The target was an MmcQ/YjbR family DNA-binding protein from Actinomycetota.

Target sequence: MRARELRALCLEFNAAVEEFPFGPETSVFKVLGKMFALSALDGTPLTVNLKCDPDDAIRLREEHPAIAPGYHMNKRHWNTVTVGELPDRMVRELVEDSYDLVVAGLPRAERLRLDRG

Starting binder sequence: GKRPGDLTDKELFRVFKEGKRIALSPRISEESYRRFLRLLRILREAAATGRYTALRLAARLRRHYEEFRKRYEAAKALGLLD

Predicted structure:
Amino acid sequence: MRARELRALCLEFNAAVEEFPFGPETSVFKVLGKMFALSALDGTPLTVNLKCDPDDAIRLREEHPAIAPGYHMNKRHWNTVTVGELPDRMVRELVEDSYDLVVAGLPRAERLRLDRG
Amino acid sequence: GKRPGDLTDKELFRVFKEGKRIALSPRISEESYRRFLRLLRILREAAATGRYTALRLAARLRRHYEEFRKRYEAAKALGLLD
């Protein structure tokens, strides 16, 4: 998966927006004010930071060299994924997991806004 | 026990993760196949309420089901179920 495809994937979700709080080189993808993905899309290798359930994060890091503890982030809940070292289907699932996990943790009032408005 | 419509979004995510784990397991049994179908039914019933998380997770698990079902049918026909 290339950077353009990763960006498009992150923006496919309902209410997903791209922001640049650390400058133009770092994309932060948010849903209703909560980050679910962070990437320097021009970086080499291409990486993305994704939220992950802590037990899944431990297992994924053990199984996949491409998945490491989140860089500059809470290492219990965030992984850094080297995108080119995984199948595209797996990267898609990890991004979807991060988005759905973040949405599941939103305050109830915010979650209801996603229920068709 | 709770009804599917009464599950929290975090509980629905746990149901989804268990279903995905079963679907991606290299080993398939009659029991694991039936458990997967029960988990998918839970997500689909929760999705009937129109909740965004339930709709997403039901659709995601259904994508895993399409491939998982084929693997189950092939294993069953060949006598290779666990």

Every structure and binding outcome below was computed, with no affinity measurement behind it.

Design 1 made R56L in the starting binder, which served as the initial template. Arg56, on helix 3, had lain against target Phe13, Tyr99 and Asp100 and formed salt bridges with Glu96 and Asp100. With leucine, predicted engagement was severely impaired. No reliable binding pose emerged, probably because leucine has neither the reach nor the charge to pair with those acids.

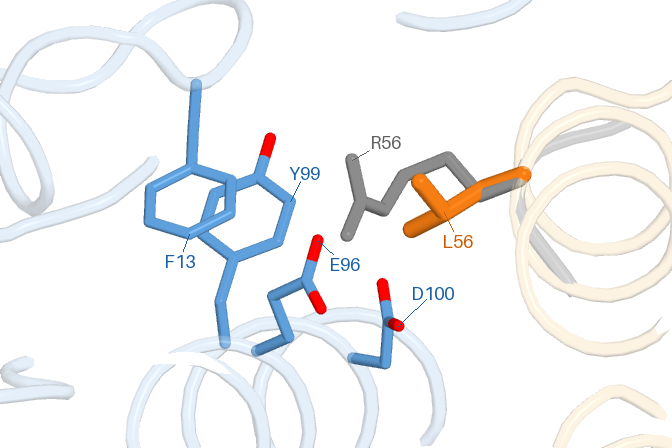
R56L laid onto the template's pose, with the old side chain gray, the new one orange, and target Phe13, Glu96, Tyr99 and Asp100 blue. Each close-up shows one of several predicted models, with close polar atoms joined by dashes; the description keeps to bonds found in a majority of the models.

Design 2 tried R63L, farther along helix 3, where arginine had bridged target Glu93 and Glu96. Per the model, this lowered affinity. Leu63 found no lasting partner, and binder Arg56 and Arg60 also lost contacts with the acidic patch, so the cost may have come partly through these neighbors.

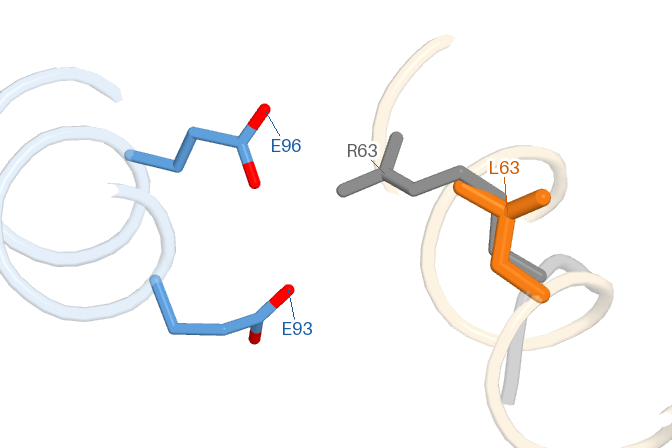
R63L beside target Glu93 and Glu96.

Design 3 combined K10I/T53L. Lys10, on helix 1, had only grazed target Ala104 and Gly105, and Thr53, on helix 3, had grazed Val103. The pair showed a predicted gain in affinity and became the template. Ile10 rested on target Ala104, while Leu53 covered Asp100, Val103 and Ala104. Better burial of this small nonpolar patch was the likely reason, though neither mutation was tested alone.

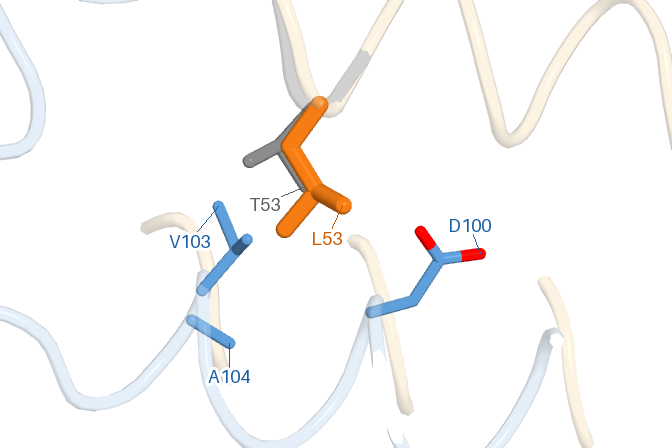
T53L with target Asp100, Val103 and Ala104.

Design 4 introduced Y52F on helix 3. Tyr52 had nestled among target Asn14, Tyr99 and Leu114, hydrogen bonding to Tyr99 and the Asn14 backbone, and through its own backbone to Asp115. Predicted engagement was essentially preserved, and the template stayed. Phe52 lost the hydroxyl's bonds, kept the other contacts and added target Val103, suggesting that the ring mattered more than the hydroxyl.

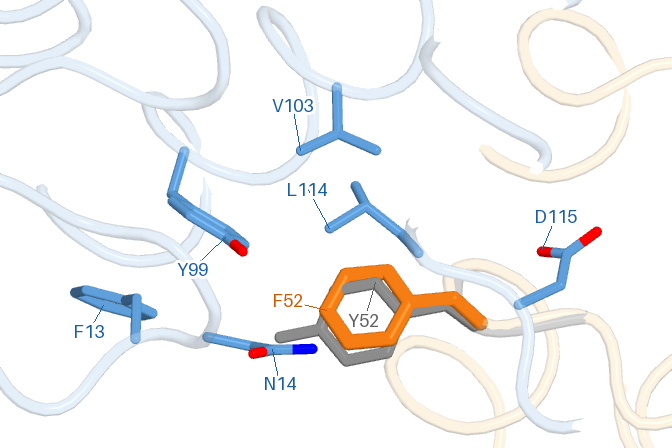
Y52F among target Phe13, Asn14, Tyr99, Val103, Leu114 and Asp115.

Design 5 paired F16L/Y52W. Phe16, on helix 1, had merely brushed target Glu93 and Asp97, while Tyr52 occupied its site by Asn14, Tyr99 and Leu114. The model indicated much lower affinity. Trp52 filled that site without the side-chain hydrogen bonds, Leu16 made no persistent contact, and binder Lys17 traded target Asp53 for Asp97. An oversized ring or a shifted helix 1 could have been responsible.

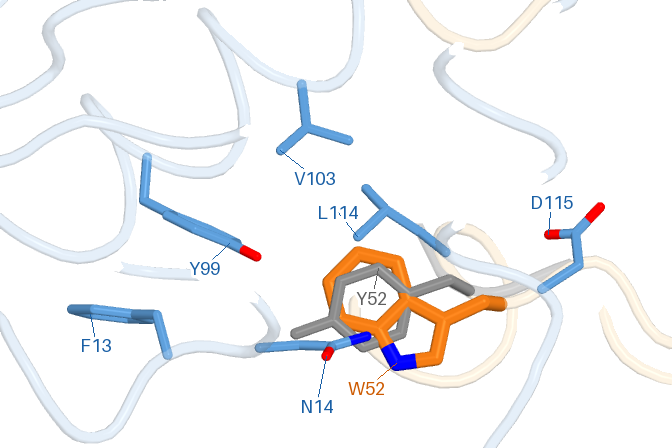
Y52W among target Phe13, Asn14, Tyr99, Val103, Leu114 and Asp115.

Design 6 carried K20M/Y52S. Lys20, on helix 1, had formed salt bridges with target Glu93 and Asp97, and the Tyr52 ring had sat against Asn14, Tyr99 and Leu114. The result was a predicted loss in affinity. Met20 only skimmed target Glu93, Ser52 bonded only to Asp115, and binder Arg56 lost its bridge to Glu96. Removing either the charge or the ring might have explained it.

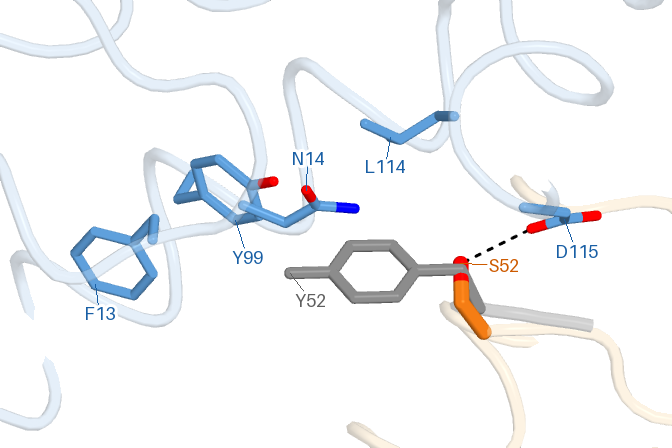
Y52S with target Phe13, Asn14, Tyr99, Leu114 and Asp115.

Design 7 reversed a charge on helix 1 with R21E. Arg21 had stood near target Arg59, a like charge. Engagement was expected to be about the same, and the template was kept. Glu21 lay near target Asp56 instead, apparently exchanging one repulsion for another.

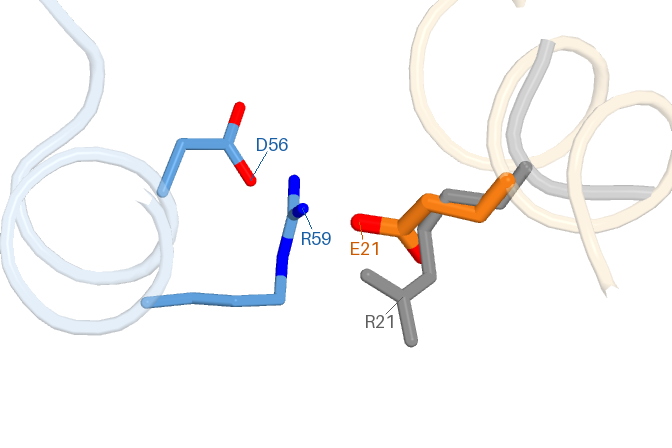
R21E near target Asp56 and Arg59.

Design 8 made F16N/Y52A, replacing the ring at the fringe of target Glu93 and Asp97 and the ring beside Asn14, Tyr99 and Leu114. Modelled affinity fell sharply. The binder could not be placed with confidence. Alanine presumably left the tyrosine's site empty, but the polar residue at binder position 16 may also have contributed.

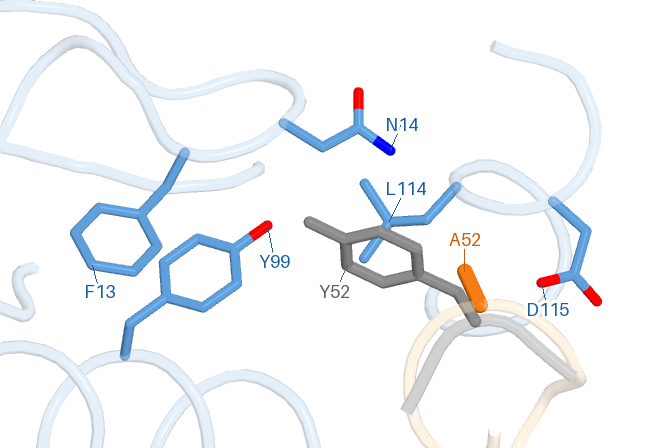
Y52A with target Phe13, Asn14, Tyr99, Leu114 and Asp115.

Design 9 tested F13W on helix 1, where the binder's phenylalanine had leaned on target Asp100 and Leu101. It showed a computed gain in affinity and became the template. Trp13 kept both contacts, extended to target Asp97 and hydrogen bonded to Asp53, while binder Arg60 gained a bond to the Glu96 backbone. The indole probably suited this partly acidic surface by offering both a broader face and an NH donor.

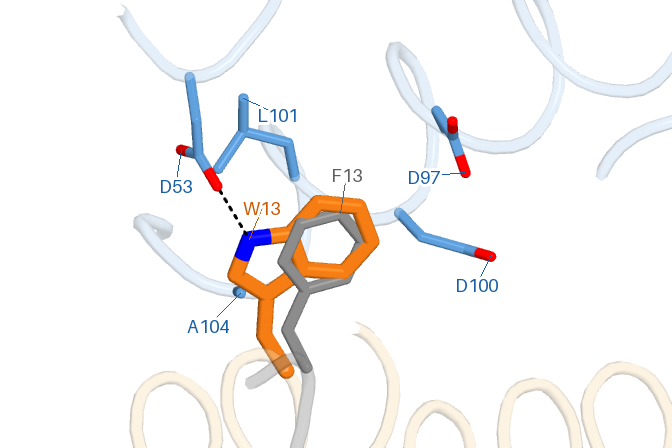
F13W with target Asp53, Asp97, Asp100, Leu101 and Ala104.

Design 10 joined D9E/R63N. Asp9, on helix 1, had touched target Ala104 and formed a salt bridge with Arg111, and in this template Arg63 bridged only Glu96. Predicted engagement was roughly preserved, so neither mutation was adopted. Glu9 retained the aspartate's contacts but approached the like-charged target Asp115, and Asn63 had no stable partner. The remaining bridge from binder Arg63 seemed dispensable.

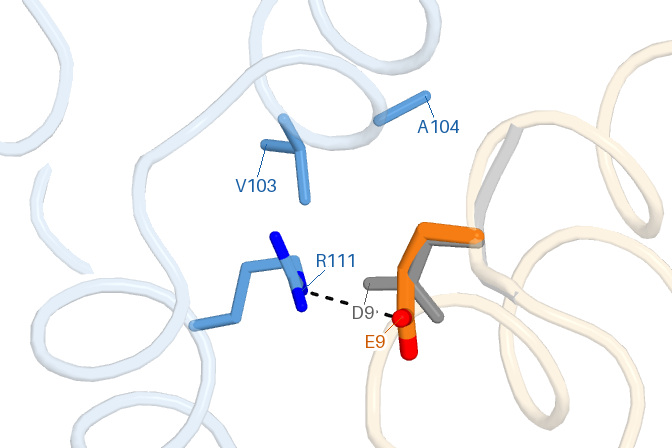
D9E with target Val103, Ala104 and Arg111.

Design 11 made R56H/R60K on helix 3. Arg56 had bridged target Glu96 and Asp100, and Arg60 had bridged Glu93, Glu96, Asp97 and Asp100. The model pointed to far lower affinity. No dependable pose was found. Histidine is shorter and mostly neutral, and lysine lacks the broad guanidinium group that can engage several acids at once, so either could have broken the network.

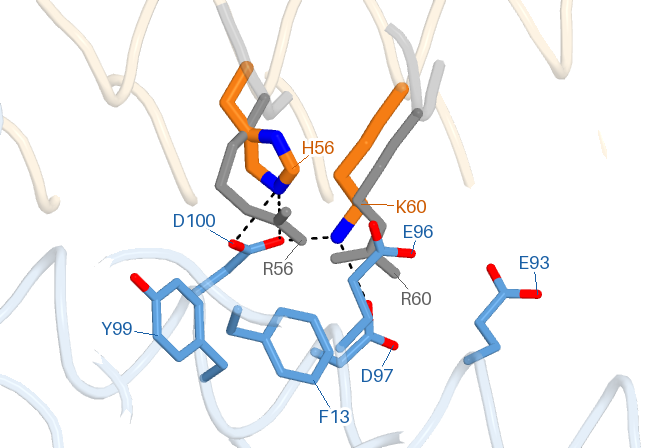
R56H and R60K with target Phe13, Glu93, Glu96, Asp97, Tyr99 and Asp100.

Design 12 carried D9I/Y52T. Asp9 had paired with target Arg111, and Tyr52 had contacted Asn14, Tyr99, Leu114 and Asp115. A large loss in affinity was predicted. Ile9 still touched target Ala104 and Arg111 but without the salt bridge, and Thr52 reached only Leu114 and Asp115. Binder Ile10, Trp13 and Lys17 each lost a contact too, suggesting that helix 1 had loosened.

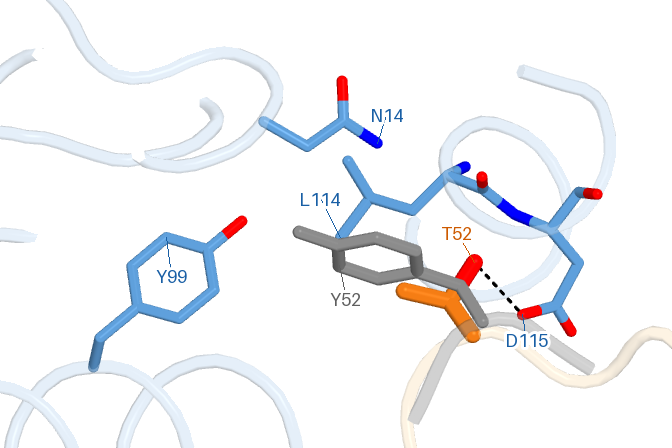
Y52T with target Asn14, Tyr99, Leu114 and Asp115.

Design 13 repeated Y52F on the Trp13 template, where the tyrosine still bonded to target Asn14 and Tyr99. Engagement was again expected to be preserved, and the template stood. As before, Phe52 gave up those bonds and picked up target Val103, which may have compensated.

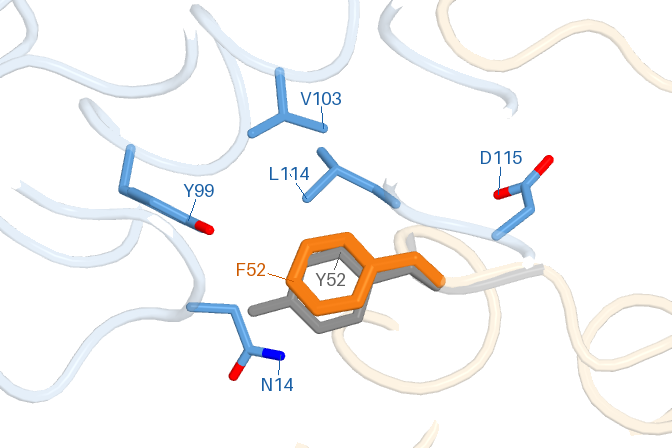
Y52F with target Asn14, Tyr99, Val103, Leu114 and Asp115.

Design 14 placed R51N in the loop before helix 3, where arginine had rested against target Asp115. Per the model, affinity hardly changed, and Arg51 was retained. Asn51 hydrogen bonded to target Arg111 and binder Trp13 gained packing against Asp53, while binder Tyr52 lost its bond to Asn14. These small changes plausibly cancelled.

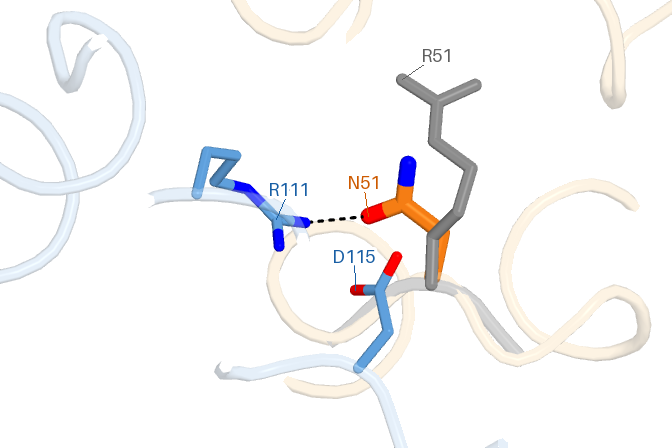
R51N near target Arg111 and Asp115.

Design 15 combined F16V/K20Y. Both old residues had faced target Glu93 and Asp97, Phe16 with a light touch and Lys20 with salt bridges. Predicted affinity dropped far below the template's. Val16 had no consistent contact, Tyr20 only brushed the two acids, and binder Trp13 lost its bond to target Asp53 and its contact with Asp97. The missing charge, poorer support for helix 1, or both could have been the cause.

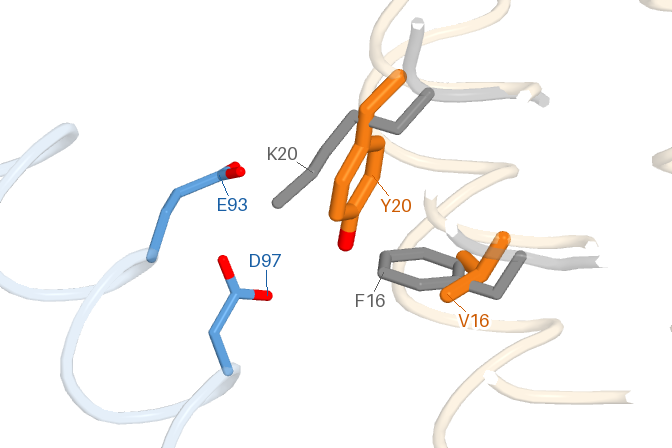
F16V and K20Y with target Glu93 and Asp97.

Design 16 tried R63F, removing the salt bridge to target Glu96. Predicted engagement was largely preserved, and the template remained. Phe63 just grazed target Arg89. This position appeared peripheral in the current template, and its own contacts did not explain why leucine had been costly in the starting binder.

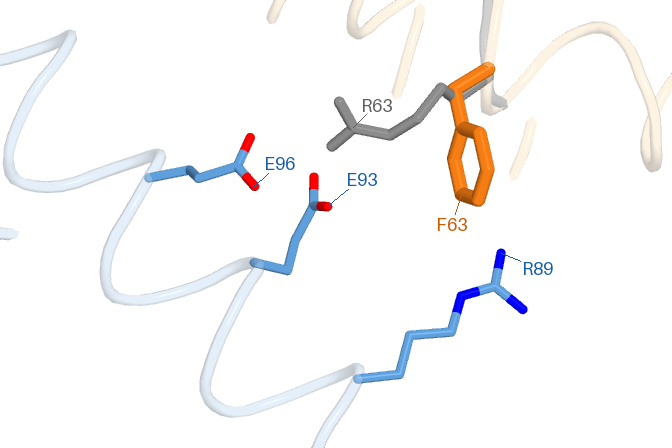
R63F with target Arg89, Glu93 and Glu96.

Design 17 made F16Y/L57Y. Phe16 had bordered target Glu93 and Asp97, and Leu57, on helix 3, had lain against Asp100. Modelled affinity was much lower. No credible pose remained. The larger side chains may have crowded the binder's core or the interface, but their effects could not be separated.

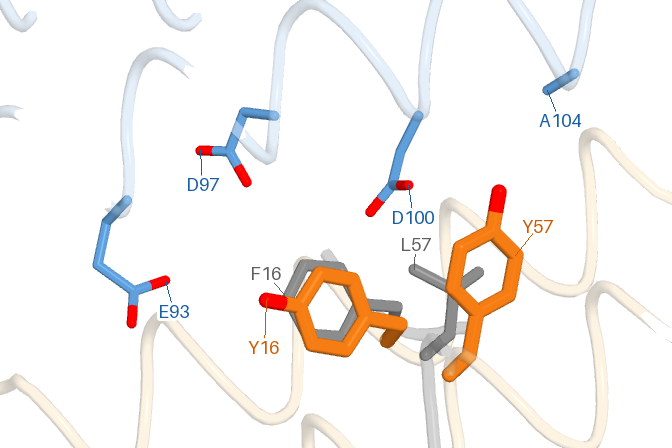
F16Y and L57Y with target Glu93, Asp97, Asp100 and Ala104.

Design 9, carrying K10I/F13W/T53L, was the best overall, with a confidently modelled interface and far better predicted binding than the starting binder.

Final binder sequence: GKRPGDLTDIELWRVFKEGKRIALSPRISEESYRRFLRLLRILREAAATGRYLALRLAARLRRHYEEFRKRYEAAKALGLLD

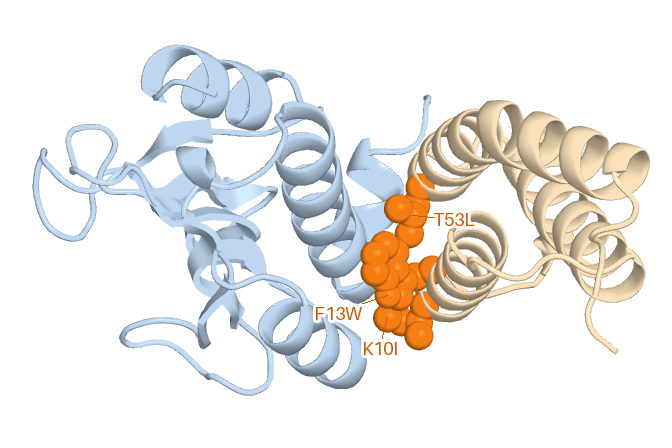
The final complex, with the target pale blue, the binder pale orange and the side chains at mutated positions 10, 13 and 53 as orange spheres.

The predictions favored a binder that met the target's acidic helix face (Glu93, Glu96, Asp97 and Asp100) with Arg56 and Arg60, supported by Lys20, with Lys17 pairing with target Asp53 and Asp56. Around that charged center, they favored tryptophan at binder position 13, reaching from target Leu101 to Asp53, and the nonpolar pair Ile10 and Leu53 over target Val103 and Ala104. Binder position 52 did best with tyrosine or phenylalanine against target Asn14, Tyr99 and Leu114, and position 9 with an acid facing target Arg111. Binder positions 21 and 51 tolerated the changes tried, as did 63 in the later template.

The predictions argued against replacing the central arginines, removing the charge at binder position 9 or 20, or putting a small residue or tryptophan at 52. They also favored keeping Leu57 and Phe16; every design that changed Phe16 fared much worse despite its slight target contact, hinting at a structural role. Except for R56L, these cautions came from paired mutations, so the blame on any one position remained an inference.